# Fitting a nanobody to the helices of a Vibrio DUF2383 protein

How does a binder grip a surface that mixes grease with charge? The site on this target, a DUF2383 domain-containing protein from Vibrio, is built from helices that display aromatic and aliphatic side chains beside acids and lysines. Covering the nonpolar groups can pay, but burying a polar group without a partner has a cost.

The binder is a 113-residue nanobody, numbered sequentially rather than by an antibody scheme. All structures and outcomes here are computed predictions, and none has been confirmed by experiment.

Target sequence: MSNQNILSIVNLIKSGNIIYERAISNIKSDKMKNNLFDIYTVKKCAELKLRSLTYYAKNQQDEIPASYTINARERCIEAEEKNGTSNEDLYLMHLEGVEKKIISDIESLLTTTPNLEGKNKLQKVKNEMENCRDQIHRMREH

Starting nanobody: DVQLQASGGGSVQAGGSLRLSCVASQNIFSFVGLGWYRQVPGSQRERVALILEKFTFLAGSVEGRFTISRDNAKNSIYLQMNNLKPEDSAVYYCRAISFDSYWGQGTQVTVSS

In silico complex, binder last:
Amino acid sequence: MSNQNILSIVNLIKSGNIIYERAISNIKSDKMKNNLFDIYTVKKCAELKLRSLTYYAKNQQDEIPASYTINARERCIEAEEKNGTSNEDLYLMHLEGVEKKIISDIESLLTTTPNLEGKNKLQKVKNEMENCRDQIHRMREH
Amino acid sequence: DVQLQASGGGSVQAGGSLRLSCVASQNIFSFVGLGWYRQVPGSQRERVALILEKFTFLAGSVEGRFTISRDNAKNSIYLQMNNLKPEDSAVYYCRAISFDSYWGQGTQVTVSS
Repeated sequence: MSNQNILSIVNLIKSGNIIYERAISNIKSDKMKNNLFDIYTVKKCAELKLRSLTYYAKNQQDEIPASYTINARERCIEAEEKNGTSNEDLYLMHLEGVEKKIISDIESLLTTTPNLEGKNKLQKVKNEMENCRDQIHRMREH
Repeated sequence: DVQLQASGGGSVQAGGSLRLSCVASQNIFSFVGLGWYRQVPGSQRERVALILEKFTFLAGSVEGRFTISRDNAKNSIYLQMNNLKPEDSAVYYCRAISFDSYWGQGTQVTVSS
């Protein structure tokens, strides 16, 4: 199991969390804020769980690729520049897209993971991310 | 293995104040989240206050009345509850968040009219 592949997924989660944080700060609906905050909590736990699968002391400081940081910022700007009464759906659309990408990357990593314990941990995180995606999708329904 | 000990509950008349305390068995600055939840029998736990990364959440029903704080030196989290109302009656649980969530055993708060 490659630390580079795991850290890439961690960086994607961290990048997506920028969008969660901005959505929580800017969305007006208290119910939606509460739901997003619960999901954000799961995302922070998942970040820690994935980091626990790495054991490089030297590599724990891997930089977030500039493209991930820039992409998250651009997606927040798109949602915040929308002139409609609700920027909520644009935030949720971007978050759903990030969750789908995370799930896809974990799927790919599972196909190359040789040990059972690593597979079980990755599968648990994948299931949690699928639940996050499903919750965001339900929030977008009307 | 993290253990949380919640205390400070009790009975109080409406308009009164209570301060809940939660002492952790480990250094609390290492957690990404620290907070308080409450539960009335037959209902789900409700988030009351939570410090998570750069955010501090307060439920709308307690905003302006409750304050969450932490003391890293004492490994403690506090919930200051002012102007208590009967609808604040519940079992209050502290929560610490890292890999998983860790919960205290709870402390009963009862607010009478």

At the start, the binder's CDR2 loop gathers Leu50, Leu52, Phe55 and Phe57 around target Phe37. Binder Glu53 and Lys54 form salt bridges with target Lys44 and Glu21, while framework Arg47 pairs with target Asp38. Farther along, Val32 in CDR1 and Phe99 in CDR3 rest on target Leu48.

Every edit is on the binder, and each trial is compared with the incumbent, the best design so far.

## Trial 1: Gly33 to Gln, Ser98 to Ala, Phe99 to Val

This variant ranks better and becomes the incumbent. Gly33 has no side chain to offer, whereas Gln33 lies against target Thr41 and hydrogen-bonds to it. Val99 keeps target Leu48 and Lys49 but lets go of Ser52, and Ala98 stays peripheral. Binder Val32 gains target Thr41, Lys44 and Cys45, while binder Ile97 leaves Thr41. A closer CDR1 fit is a plausible explanation, though no edit is isolated.

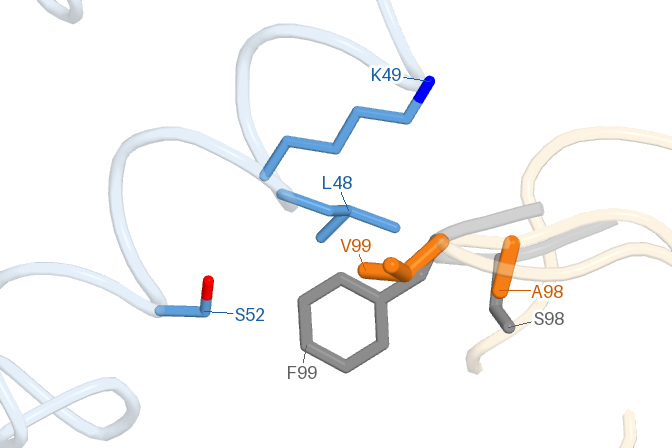
Phe99 to Val and Ser98 to Ala beside target Leu48, Lys49 and Ser52, with old side chains gray, new ones orange and target residues blue. In every panel, a dashed line is a polar contact in that particular model; only those that persist from model to model count as bonds in the text.

## Trial 2: Leu52 to Lys, Phe55 to Lys, Val99 to Leu

The result scores far below the incumbent, with no reliable binding pose. Leu52 and Phe55 normally cover target Phe37 and Tyr40, and putting positive charges against those rings, near target Lys44, is probably costly. The milder Leu99 cannot be judged separately.

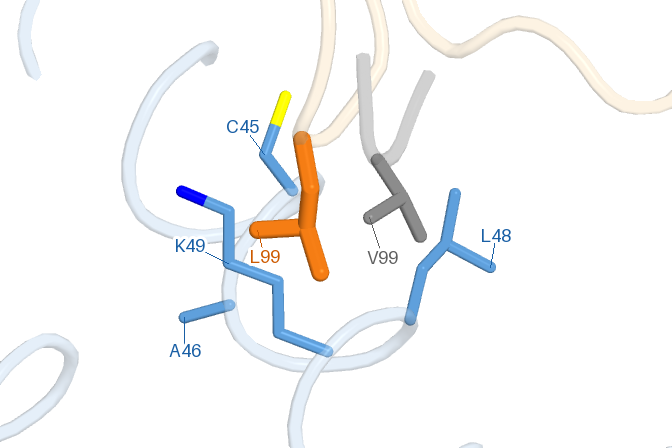
Val99 to Leu, overlaid on the incumbent's pose near target Cys45, Leu48 and Lys49.

## Trial 3: Val32 to Ile, Leu52 to Met, Phe55 to Ile

Predicted affinity decreases. Ile55 reaches the same target residues as Phe55, but Ile32 and Met52 both lose target Thr41, and Met52 extends to target Lys44. The salt bridge from binder Glu53 to that lysine disappears. Preserving hydrophobic character does not necessarily preserve fit.

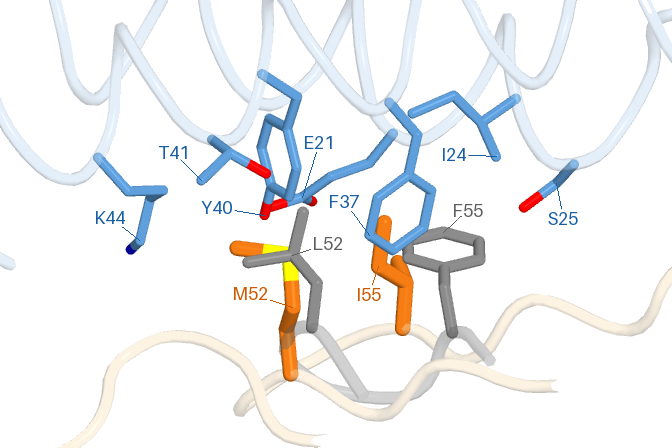
Phe55 to Ile and Leu52 to Met near target Ile24, Phe37, Tyr40 and Lys44.

## Trial 4: Leu52 to Thr, Phe57 to Trp, Ser101 to Asp

These edits rank worse. Trp57 adds target Phe37 to its contact with Asn34, but the short Thr52 only grazes Phe37 and gives up target Tyr40 and Thr41. Binder Glu53 loses its salt bridge, and position 101 stays clear of the target. The interface gains and loses at once, so the cause is uncertain.

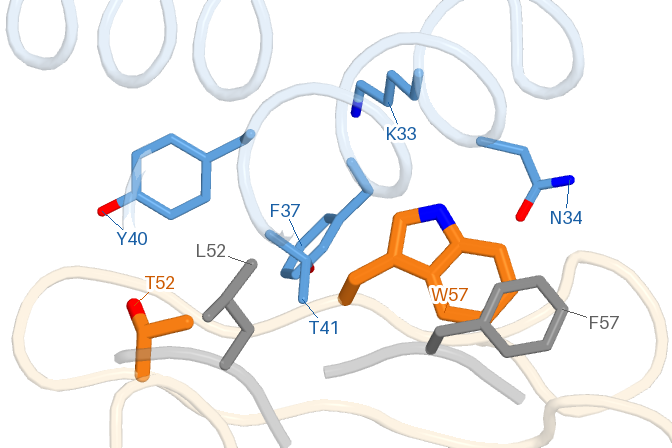
Phe57 to Trp and Leu52 to Thr beside target Asn34, Phe37 and Tyr40.

## Trial 5: Leu52 to Pro, Phe57 to Pro, Ala98 to Val

The combination is computed to be strongly unfavorable, and no convincing complex emerges. Proline restricts the backbone and lacks an amide hydrogen, so the substitutions may distort CDR2 as well as removing side chains that meet target Phe37 and Asn34.

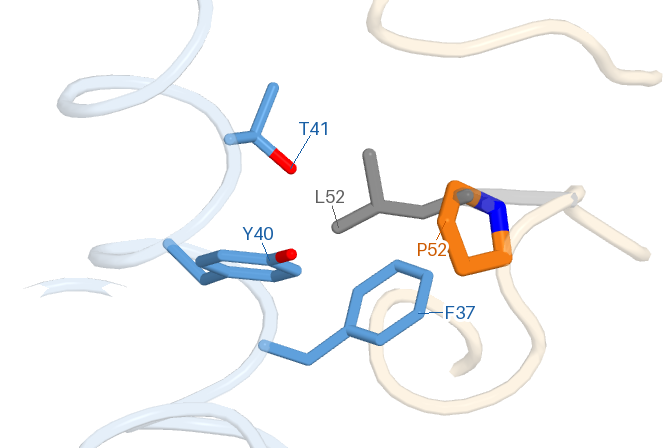
Leu52 to Pro, overlaid on the incumbent's pose beside target Phe37, Tyr40 and Thr41.

## Trial 6: Leu52 to Lys, Ala98 to Met, Val99 to Trp

This design ranks far worse, and its placement is uncertain. Lys52 again brings charge to the target's aromatic patch, this time with Phe55 intact. That casts suspicion on the lysine, although the bulkier CDR3 could also crowd target Leu48.

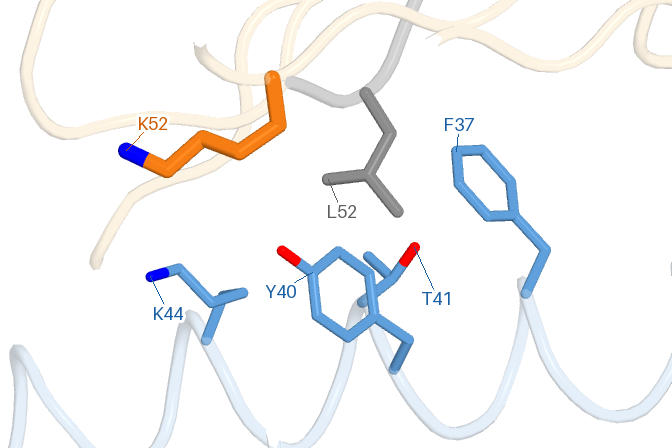
Leu52 to Lys near target Phe37, Tyr40, Thr41 and Lys44.

## Trial 7: Glu53 to Met, Phe55 to Leu, Ile97 to Phe

The variant scores below the incumbent. Met53 still touches target Lys44 but cannot pair with its charge, and Leu55 loses target Ile24 and Phe37. Phe97 gains packing on target Thr41 and Cys45, yet neighboring Val99 comes away from target Leu48 and Lys49. Extra bulk in one place may be disturbing contacts nearby.

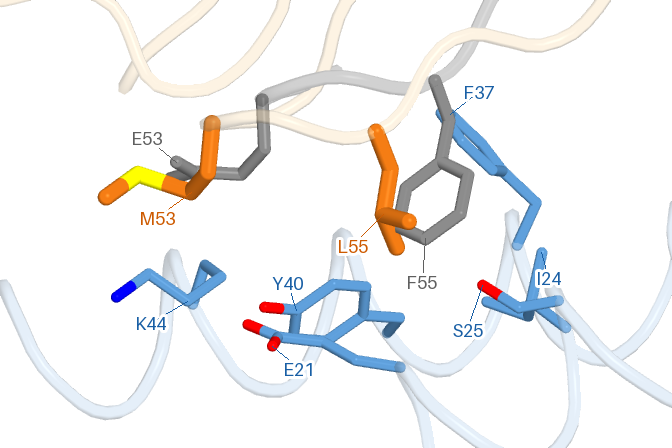
Phe55 to Leu and Glu53 to Met near target Glu21, Ile24, Phe37, Tyr40 and Lys44.

## Trial 8: Leu52 to Asn, Leu58 to Tyr, Ile97 to Leu

Predicted affinity increases, and all three edits carry forward. Leu97 settles against target Cys45, which Ile97 only brushed, and binder Lys54 gains contact with target Glu21. Against that, Asn52 merely skims target Phe37 and Tyr40, and binder Glu53 loses its salt bridge. Tyr58 makes no lasting contact. The contacts only partly explain the gain, but they suggest that neither the salt bridge nor tight packing at 52 is essential.

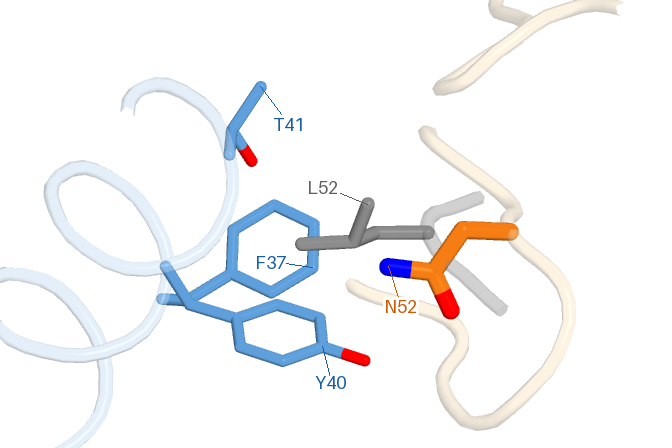
Leu52 to Asn beside target Phe37, Tyr40 and Thr41.

## Trial 9: Val32 to Tyr, Gln33 to Asn, Phe57 to Ala

The design falls far below the new incumbent and has no dependable pose. Tyr32 may be too large for the spot where valine meets target Lys44, Cys45 and Leu48. The shorter Asn33 may not reach target Thr41, and Ala57 removes a ring from target Asn34 and Phe37.

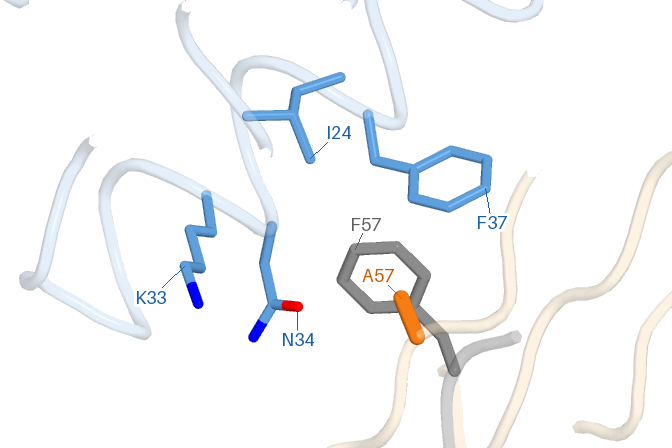
Phe57 to Ala near target Ile24, Asn34 and Phe37.

## Trial 10: Ser30 to Ala, Leu50 to Phe, Phe57 to Trp

This set is computed to be unfavorable. Trp57 keeps target Phe37 and hydrogen-bonds to target Asn34, something phenylalanine's ring cannot do. Phe50 meets Phe37 as Leu50 did, and Ala30 remains at the fringe of target Leu48. The contacts do not account for the decline, though the enlarged rings might compete for room.

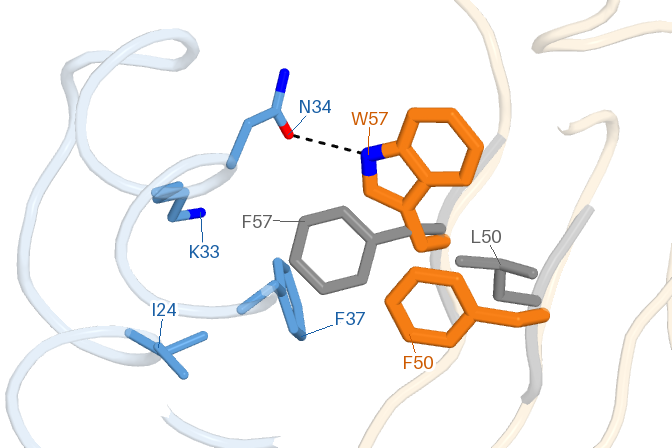
Phe57 to Trp and Leu50 to Phe around target Asn34 and Phe37.

## Trial 11: Asn52 to Ser, Phe57 to Tyr, Leu97 to Ile

Predicted affinity decreases sharply. Ser52 has no persistent contact, Tyr57 keeps target Phe37 but loses Asn34, and Ile97 trades target Cys45 for Thr41. Binder Val32, Lys54 and Phe55 also lose target Cys45, Glu21 and Ile24, respectively. These modest chemical changes appear to loosen the whole interface.

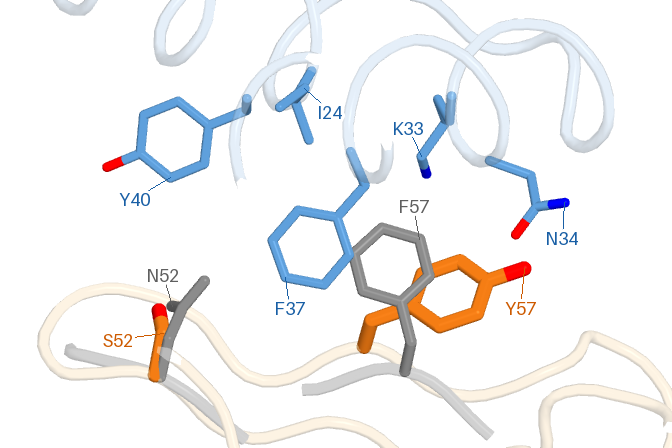
Phe57 to Tyr and Asn52 to Ser near target Asn34, Phe37 and Tyr40.

## Trial 12: Ser30 to Arg, Phe57 to Gly, Ala98 to Met

The variant ranks worse. Without a side chain, Gly57 loses target Asn34 and hardly reaches Phe37. Neither longer residue compensates: Arg30 finds no stable partner and Met98 stays marginal, while binder Val99 slips off target Leu48. Losing the ring at 57 is a likely contributor.

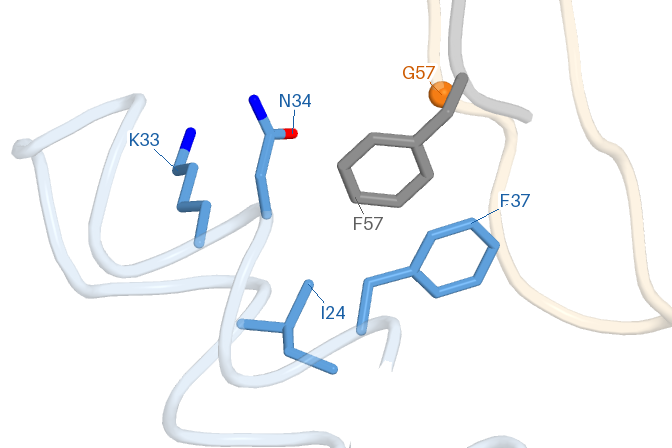
Phe57 to Gly near target Asn34 and Phe37.

## Trial 13: Ser30 to Phe, Val32 to Trp, Asn52 to Ile

These edits are computed to be very unfavorable, leaving the binding mode unresolved. All add hydrophobic bulk. Trp32 replaces a compact residue already touching target Lys44, Cys45 and Leu48, so crowding is plausible, but Phe30 and Ile52 may share responsibility.

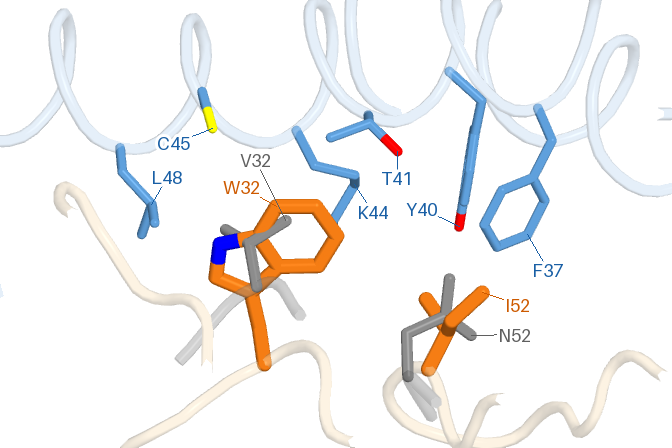
Val32 to Trp and Asn52 to Ile along target Phe37, Tyr40, Lys44, Cys45 and Leu48.

## Trial 14: Val32 to Arg, Gln33 to Asn, Lys54 to Arg

The result ranks far worse, with no trustworthy pose. Arg32 would bring a long, positive side chain close to target Lys44, and Asn33 again shortens the partner of target Thr41. Arg54 preserves the charge facing target Glu21, but its own effect is unknown.

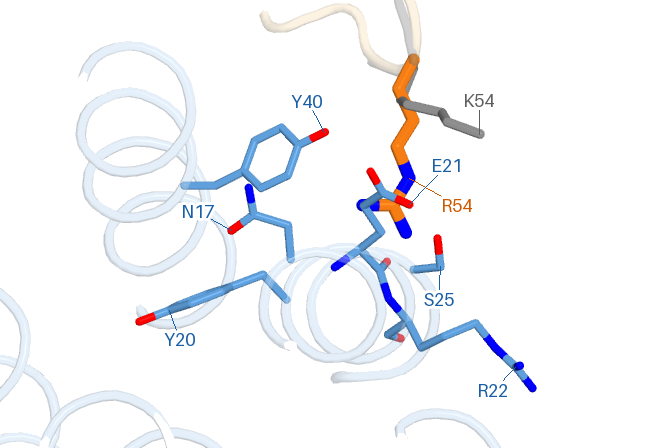
Lys54 to Arg, overlaid on the incumbent's pose near target Glu21, Arg22 and Ser25.

## Trial 15: Val32 to Trp, Gln33 to Leu, Asn52 to Val

This design scores below the incumbent. Trp32 does find a place, shifting from target Cys45 and Leu48 toward Tyr40 and Thr41. Leu33 exchanges the hydrogen bond for contact with target Phe37, Val52 covers Phe37 and Tyr40, and binder Glu53 regains its salt bridge. However, binder Lys54, Phe55 and Phe57 lose target Glu21, Ile24 and Asn34. More central packing seems to come at the expense of the edges.

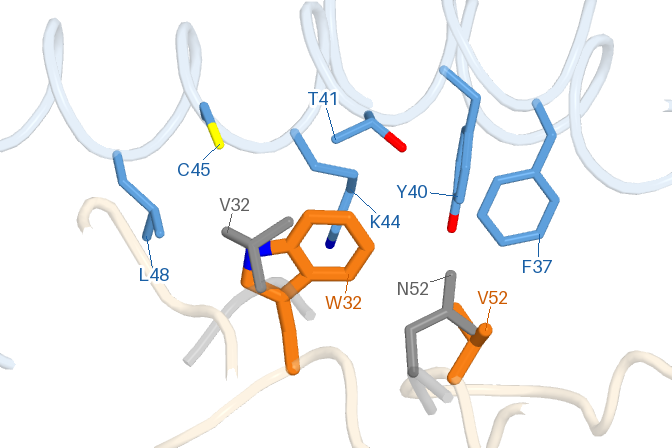
Val32 to Trp and Asn52 to Val near target Phe37, Tyr40, Thr41 and Lys44.

## Trial 16: Phe29 to Ser, Ser30 to Asp, Phe57 to Trp

The variant scores above the incumbent and replaces it. Trp57 lies against target Phe37 and hydrogen-bonds to target Asn34, as in trial 10, but now with Leu50 retained. Neither Ser29 nor Asp30 holds a steady contact, although the acid might suit the target's lysines at a distance. Trp57 also appears in two lower-ranked designs, so any benefit seems to depend on its companions.

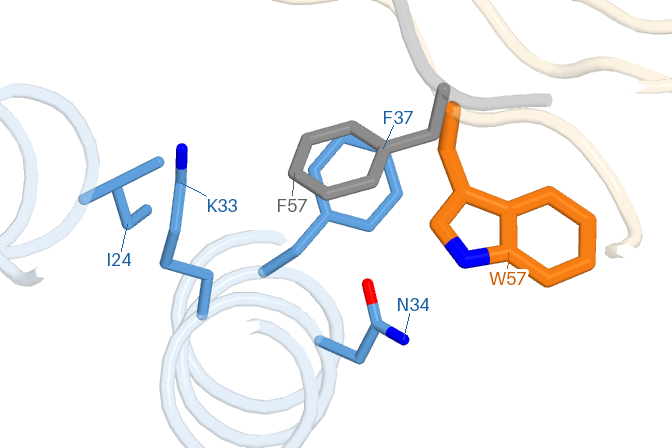
Phe57 to Trp beside target Lys33, Asn34 and Phe37.

## Trial 17: Leu50 to Ile, Asn52 to Tyr, Lys54 to Asp

Predicted affinity decreases steeply, and the pose becomes unreliable. Asp54 puts a negative charge where lysine met target Glu21, inviting repulsion. Ile50 and the bulky Tyr52 also reshape the surface facing target Phe37, so the charge reversal cannot be singled out.

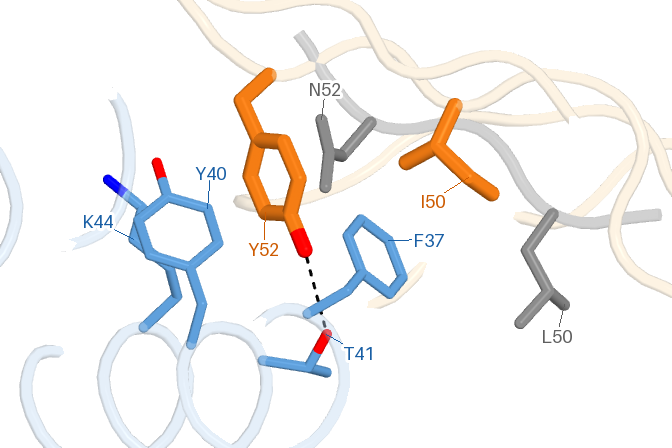
Asn52 to Tyr and Leu50 to Ile near target Phe37, Tyr40 and Thr41.

## What this target wants from a binder

The best design comes from trial 16 and also carries the edits of trials 1 and 8. It ranks far better than the start and has a confidently predicted interface.

Final nanobody: DVQLQASGGGSVQAGGSLRLSCVASQNISDFVQLGWYRQVPGSQRERVALINEKFTWYAGSVEGRFTISRDNAKNSIYLQMNNLKPEDSAVYYCRALAVDSYWGQGTQVTVSS

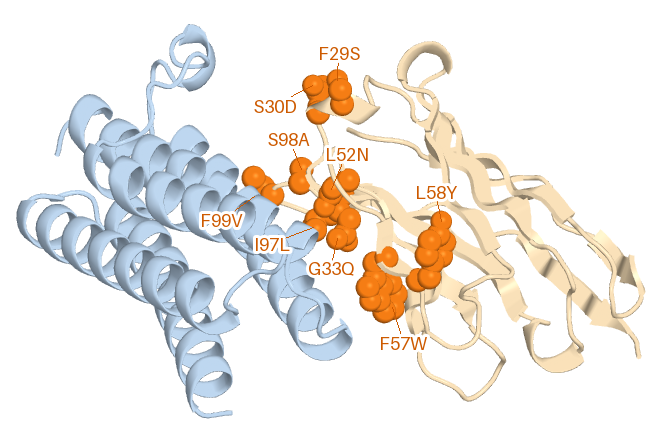
The final complex, with the target pale blue, the binder pale orange and side chains that differ from the start as orange spheres.

The predictions favor hydrophobic cover for target Phe37 from binder Leu50, Phe55 and Trp57. The ring at 55 also spans target Glu21, Ile24 and Tyr40, while the indole at 57 offers a hydrogen bond to target Asn34. Along target Lys44, Cys45, Leu48 and Lys49, they favor compact aliphatic side chains: binder Val32, Leu97 and Val99.

Polar partners complete the modelled interface, with binder Gln33 hydrogen-bonding to target Thr41, Arg47 pairing with target Asp38, and Lys54 lying against target Glu21. At binder position 52, the small, neutral Asn is retained despite making little contact.

Because edits always come in groups, the cautions are inferences. The predictions disfavor designs with bulk or positive charge at 32, lysine or tyrosine at 52, proline in CDR2, an acid at 54, or no ring at 55 or 57.